Engineer: The target is the bacterial protein HicA: MNSKQRKTLEAIFTSPVNGNLEWARIEALFVAVGCRVIEGHGSSVAFEKDGLRAYFHRPHPQKEALKYRVRLAREHLEKLGVTP

The starting minibinder is: SAEARRARRKSNFIVDHMEQLVENLARMSEEDADAFIEAMKEQLEEDEKFLEKYQAKEVVEKYKKLKYAIVEEKDPEKYIKAFKEFKKAYLKNQ

The predicted pose of the binder on its target:
Amino acid sequence: MNSKQRKTLEAIFTSPVNGNLEWARIEALFVAVGCRVIEGHGSSVAFEKDGLRAYFHRPHPQKEALKYRVRLAREHLEKLGVTP
Amino acid sequence: SAEARRARRKSNFIVDHMEQLVENLARMSEEDADAFIEAMKEQLEEDEKFLEKYQAKEVVEKYKKLKYAIVEEKDPEKYIKAFKEFKKAYLKNQ
Repeated sequence: MNSKQRKTLEAIFTSPVNGNLEWARIEALFVAVGCRVIEGHGSSVAFEKDGLRAYFHRPHPQKEALKYRVRLAREHLEKLGVTP
Repeated sequence: SAEARRARRKSNFIVDHMEQLVENLARMSEEDADAFIEAMKEQLEEDEKFLEKYQAKEVVEKYKKLKYAIVEEKDPEKYIKAFKEFKKAYLKNQ
């Protein structure tokens, strides 16, 4: 995991939740920590590692994840044992 | 056929995704739930059209009731029940 990805991880765990964090950075972090990407229909996507799967809807055309996606991303990372 | 298998996999993904999203939505704060529903409206319409193309009428009818419960009623008891009925109809029609 590079320094950009570590900054993304730290940002996901920062309070208050930052809804302006870009989704592309969150997705890249999931890949960097070993999740496989499962494409759904339309903008639907899932990230799976160690038998744990989290489902998301990619924002489009906006880049920002919004607070609820950041909270769900944090929960998935916590379940995977990935913390700052 | 390859198209049929791909359509089946995408339909399965829709059902599994909806299961997790319904569970998550029911425990969100009011602010997060409103943002989630607004962000999901377009995808819910696209999924409906996809299911209309590949799934039995019963499955589509239950999906429409689920969508209404999420978007309009916004009542966890109602959309959790509607999801269970949708999933039951889906599994029966495979």

Analyst: All structures and binding effects here are computed predictions, not laboratory measurements.

Engineer: The first trial makes the binder replacements F13I and N24Q. F13 lies against target I38, G40, S44, V45, A46 and Y55, while N24 touches target L72. What happens?

Analyst: The pair is predicted to bind far worse than the start, with no reliable placement on the target. Isoleucine may cover less of the target's strands than a flat ring does, though either replacement could be responsible.

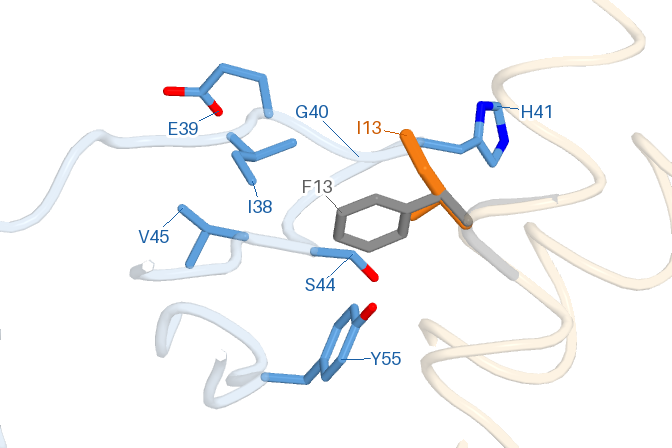
F13I is overlaid on the earlier pose near target I38 and Y55, with the old side chain gray, the new one orange and target residues blue. Only one of the repeated predictions is pictured each time, with dashes for its possible hydrogen bonds; the discussion ignores those that don't recur across predictions.

Engineer: What about F13Q with D32R? Binder D32 rests on target Y68 and forms a salt bridge with target R71.

Analyst: That is far inferior by the score, and its binding position is uncertain. Both could hurt: glutamine puts a polar group in the ring's place, and arginine brings positive charge toward the positive R71.

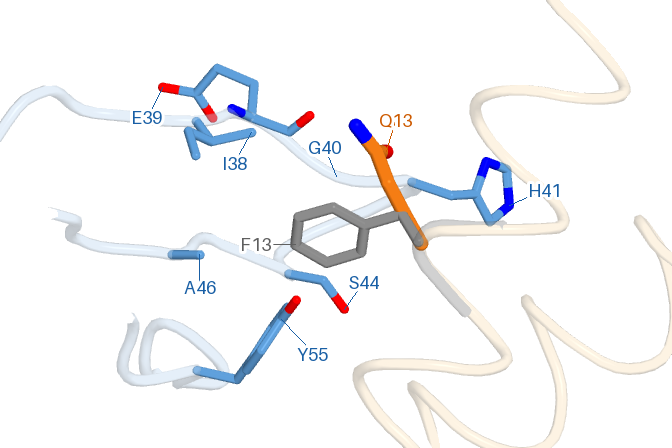
F13Q is overlaid on the earlier pose beside target I38, S44 and Y55.

Engineer: Next come R27N and A35M. Binder R27 pairs with target E75, and A35 only grazes target Y68.

Analyst: Predicted binding is far worse, and no dependable complex emerges. Asparagine lacks the charge and reach for that salt bridge, and methionine may crowd Y68, but their effects cannot be separated.

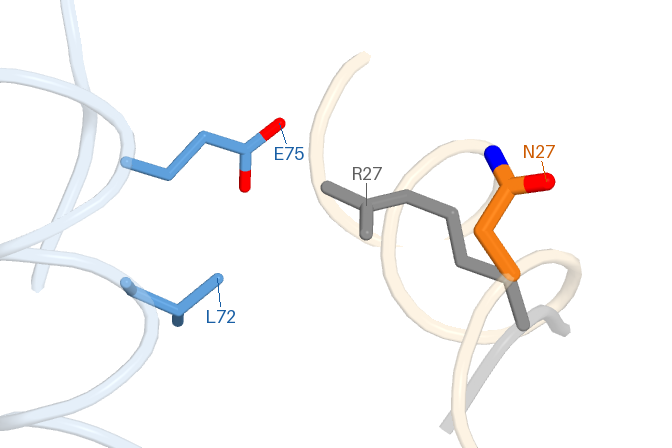
R27N is shown with target L72 and E75.

Engineer: How do Q20R and D32Y fare? Binder Q20 hydrogen-bonds to the backbone of target R53 and Y55 and leans on Y55, while D32 pairs with target R71.

Analyst: By the score they are far inferior, leaving no trustworthy contacts to read. Glutamine's amide can both donate and accept hydrogen bonds along a strand, which arginine probably cannot mimic, and tyrosine gives up the charge facing R71.

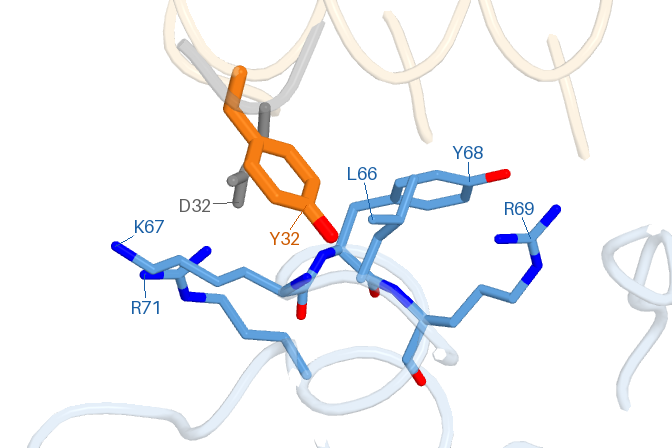
D32Y is overlaid on the earlier pose near target Y68 and R71.

Engineer: Suppose the binder's strand-covering ring and its partner for target R71 change through F13W and D32P.

Analyst: This variant is expected to bind far worse and has no convincing docked arrangement. Tryptophan may be too large, while proline removes the salt bridge and could distort the binder's second helix.

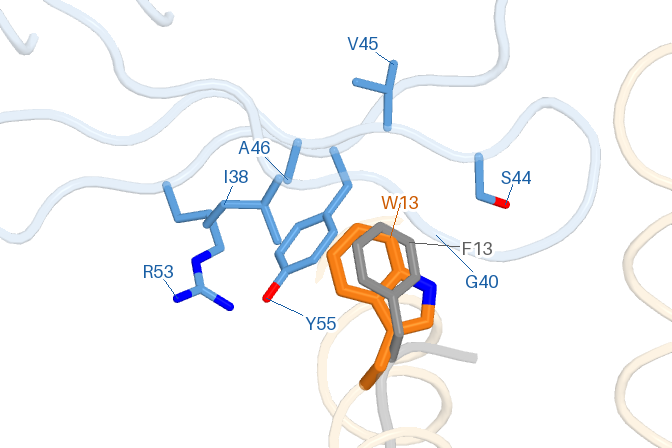
F13W appears among target I38, A46 and Y55.

Engineer: And F13Y alone, where the binder's ring meets target S44, V45 and A46?

Analyst: It is far inferior by the score, with an unresolved binding position. Only a hydroxyl is added, so I infer that this site lacks either room or a hydrogen-bond partner for it.

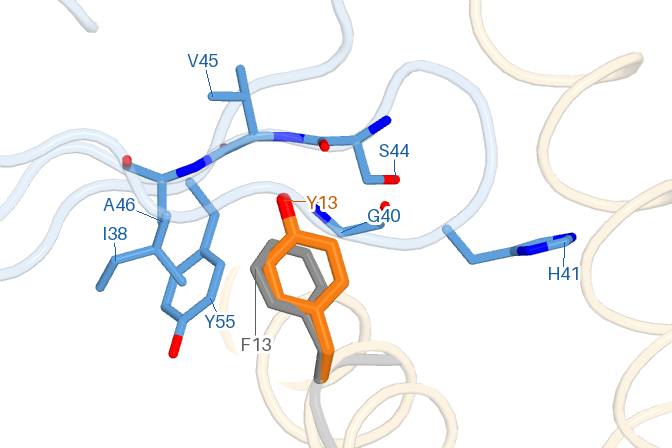
F13Y is overlaid on the earlier pose by target S44, V45 and A46.

Engineer: Another trial combines H17T and Q43H. Binder H17 touches target Y55. Binder Q43 hydrogen-bonds to target S43 and the backbone of H41 and S43, and rests against target H57.

Analyst: The score is about level, so the start remains the running best. T17 still touches Y55, and H43 keeps a hydrogen bond to S43 and the H57 contact. The lost backbone bonds may be dispensable, unless the replacements offset each other.

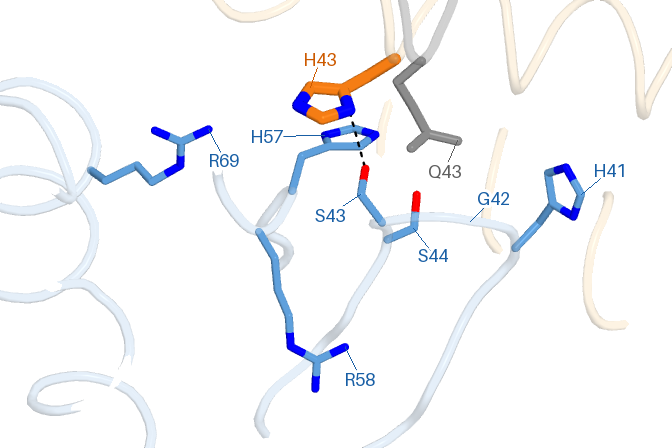
Q43H is shown near target H41, S43 and H57.

Engineer: What if F13Y comes with H17W? Both original binder residues touch target Y55.

Analyst: Together they are predicted to bind far worse, without a credible pose. F13Y does that alone, so this says little about tryptophan at position 17.

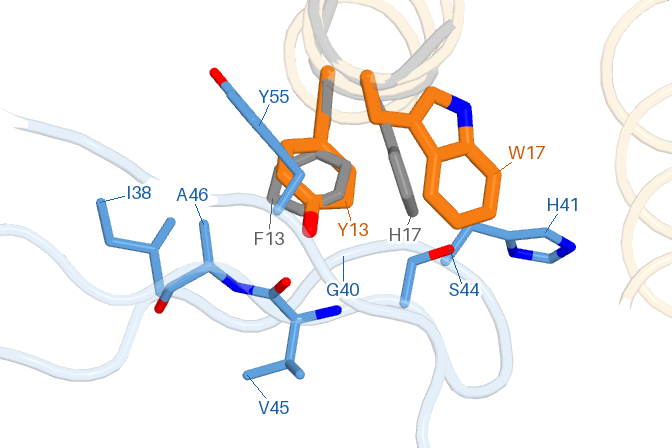
F13Y and H17W are overlaid on the earlier pose near target S44 and Y55.

Engineer: Binder A39, in the second helix, sits against target Y68. What does A39L do?

Analyst: It is inferior by the score, and the binder cannot be placed with confidence. The helix probably approaches Y68 too closely there to accommodate leucine.

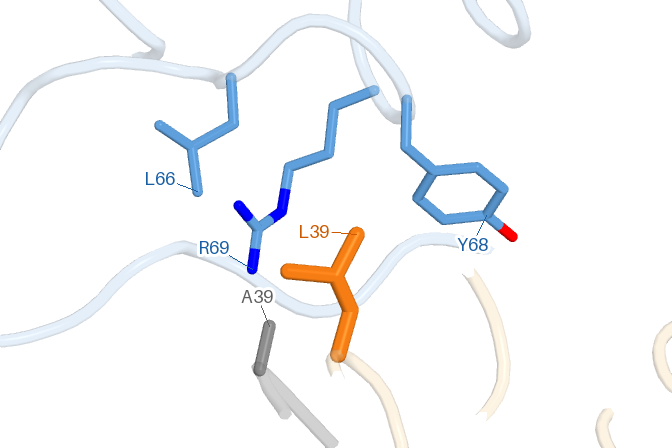
A39L is shown beside target L66, Y68 and R69.

Engineer: How about H17F alone, replacing the binder histidine that touches target Y55?

Analyst: That is predicted to bind better and becomes the running best. F17 keeps Y55 and also reaches target S44 and F56. A nonpolar ring seems to fill this patch more fully than histidine or threonine.

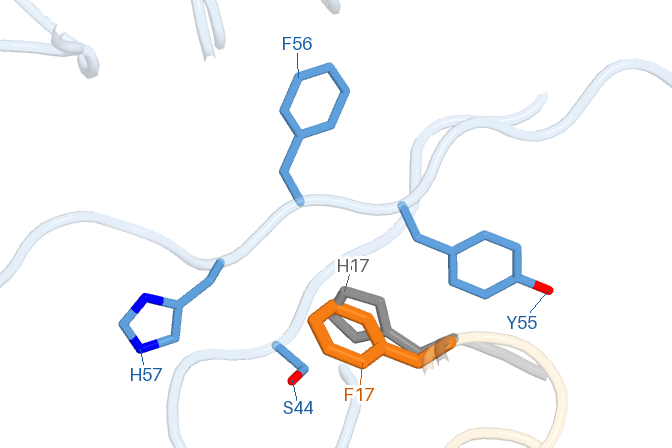
H17F is shown with target S44, Y55 and F56.

Engineer: With F17 carried forward, the next replacement is K10L. Binder K10, in the first helix, has no lasting contact with the target.

Analyst: The result is far superior by the score, so L10 joins the running best. It settles against target G40, and binder F13 gains contact with target E39. Glycine leaves the strand's backbone exposed, and leucine plausibly covers it better than a flexible, charged lysine.

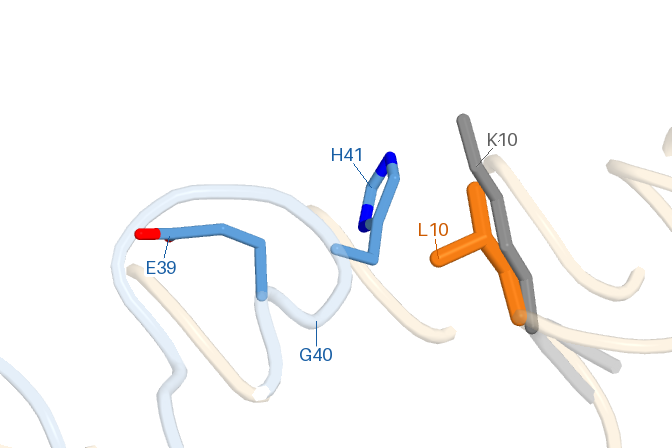
K10L appears beside target E39, G40 and H41.

Engineer: On that background, what does F13I do alone? Binder F13 now spans target I38 to G40, S44 to A46, and Y55.

Analyst: Binding is predicted to be far worse. I13 retains only Y55. Binder D16 gains a hydrogen bond to target Y55 and F17 reaches target H57, but binder Q20 loses its bond to target R53, D32 leaves target Y68, and the backbone of A39 loses its bond to target H57. The ring apparently both covers the strands and helps seat the whole binder.

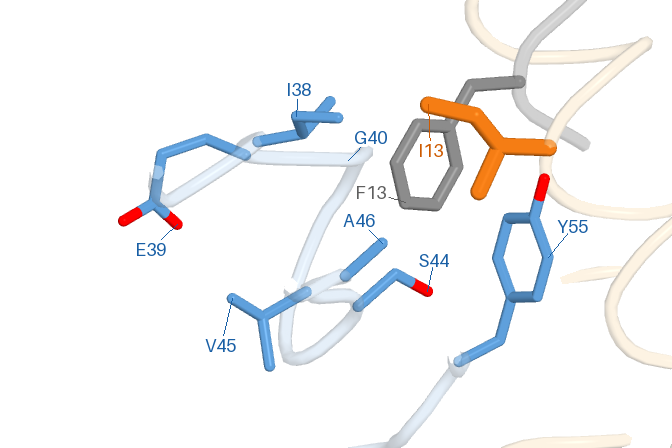
F13I is shown among target I38, G40, V45 and Y55.

Engineer: Next are R6E and F36L. Binder R6 makes no consistent target contact, and F36 lies against target Y68.

Analyst: This pair is superior by the score, and both enter the running best. L36 keeps Y68, while E6 has no regular partner. Binder L10, D32 and A35 gain packing against target H41, R71 and Y68 respectively, though binder Q43 loses a hydrogen bond to target S43. Leucine may let the helix sit closer, or glutamate may suit the target's positive charge, but neither is tested alone.

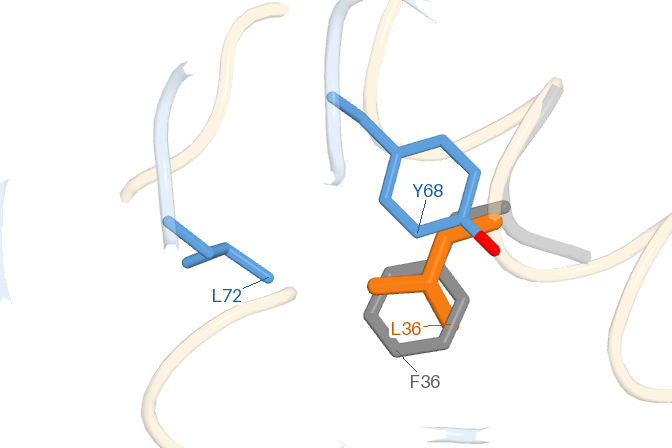
F36L is shown with target Y68 and L72.

Engineer: What follows from A35L with D47P? Binder A35 now touches target Y68, and D47 hydrogen-bonds to target H41.

Analyst: They are predicted to bind far worse than the running best. L35 makes no stable contact, and P47 touches H41 without the hydrogen bond. Binder L10 loses H41, and binder M28 and D32 lose Y68. Proline may bend the second helix, and leucine may be too bulky beside Y68.

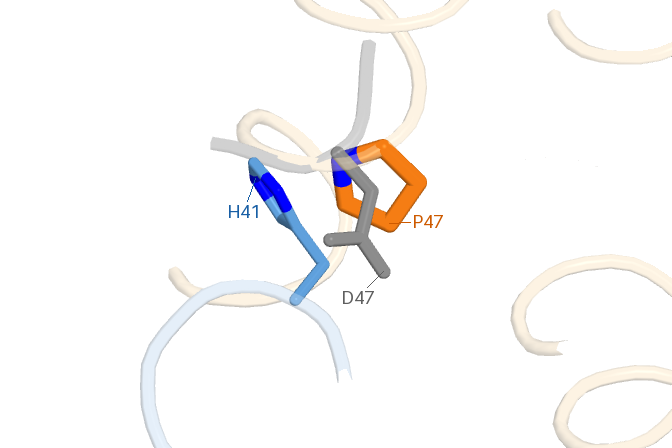
D47P is shown next to target H41.

Engineer: Consider F13S and D32F. Binder F13 covers the strands, and D32 touches target Y68 and R71 while keeping its salt bridge.

Analyst: By the score this is far inferior, and no clear binding mode appears. Serine is probably too small to stand in for the ring, and phenylalanine cannot pair with R71's charge. Their shares of the loss are unknown.

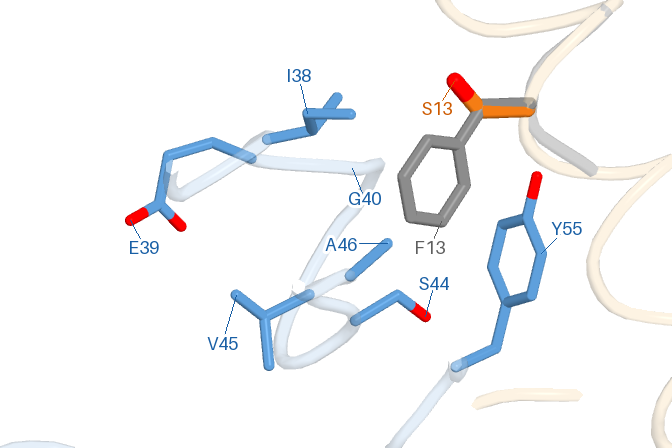
F13S is overlaid on the earlier pose near target I38, V45 and Y55.

Engineer: And F17A with R27F? Binder F17 meets target S44, Y55 and F56, and R27 forms the salt bridge with target E75.

Analyst: The expected binding is far worse. A17 holds only Y55 and F27 finds no steady partner, although binder Q20 picks up target A54. Reduced packing and the missing salt bridge could each contribute.

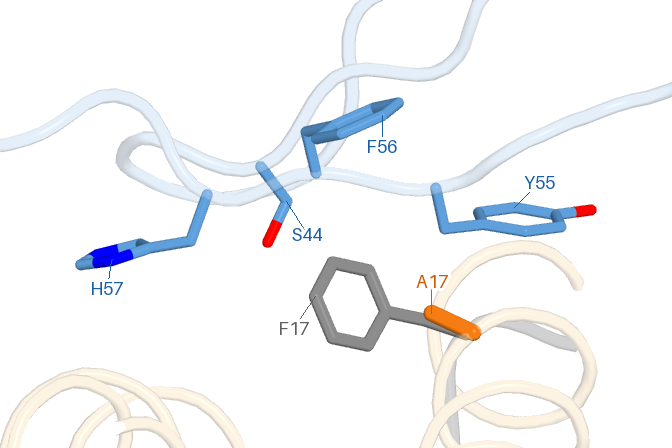
F17A appears with target S44, Y55 and F56.

Engineer: Binder F50 rests against target H41. How does F50T compare?

Analyst: It is inferior by the score, so the running best stands. T50 only brushes H41. Binder D47 loses its hydrogen bond to H41 and L10 leaves target G40, while binder Q20 gains target A54. The large ring may hold this stretch of the target against its binder partners.

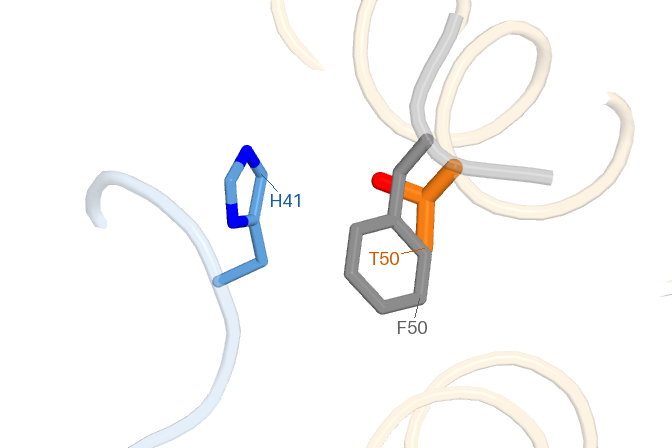
F50T is shown beside target H41.

Engineer: Which design comes out best overall?

Analyst: The one carrying R6E, K10L, H17F and F36L. It is predicted to bind far better than the start, with a confidently modelled interface. Its sequence is: SAEAREARRLSNFIVDFMEQLVENLARMSEEDADALIEAMKEQLEEDEKFLEKYQAKEVVEKYKKLKYAIVEEKDPEKYIKAFKEFKKAYLKNQ

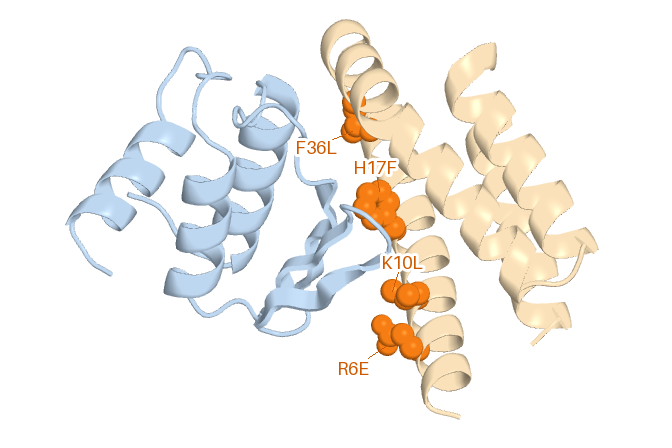
The final complex shows the target in pale blue, the binder in pale orange and the side chains changed from the start as orange spheres.

Engineer: So what does this target want from a binder?

Analyst: The predictions favor a nonpolar face on the binder's first helix, with L10 over target G40 and H41, F13 across the strands, and F17 against target S44, Y55 and F56. Single replacements support each choice. Polar contacts flank that face: binder R9 bonds to the backbone of target E39, Q20 bonds to the backbone of target R53 and Y55, and R27 pairs with target E75.

On the second helix, they favor an acidic D32 opposite target R71, small A35 and A39 with L36 around target Y68, and D47 and an aromatic F50 at target H41. The case for binder positions 20, 27, 32, 35, 36 and 47 is less certain, since they change only in pairs.

The predictions argue against replacing binder F13, even with tyrosine, enlarging A39 to leucine or shrinking F50 to threonine. More tentatively, they favor preserving the salt bridges and keeping proline out of the second helix.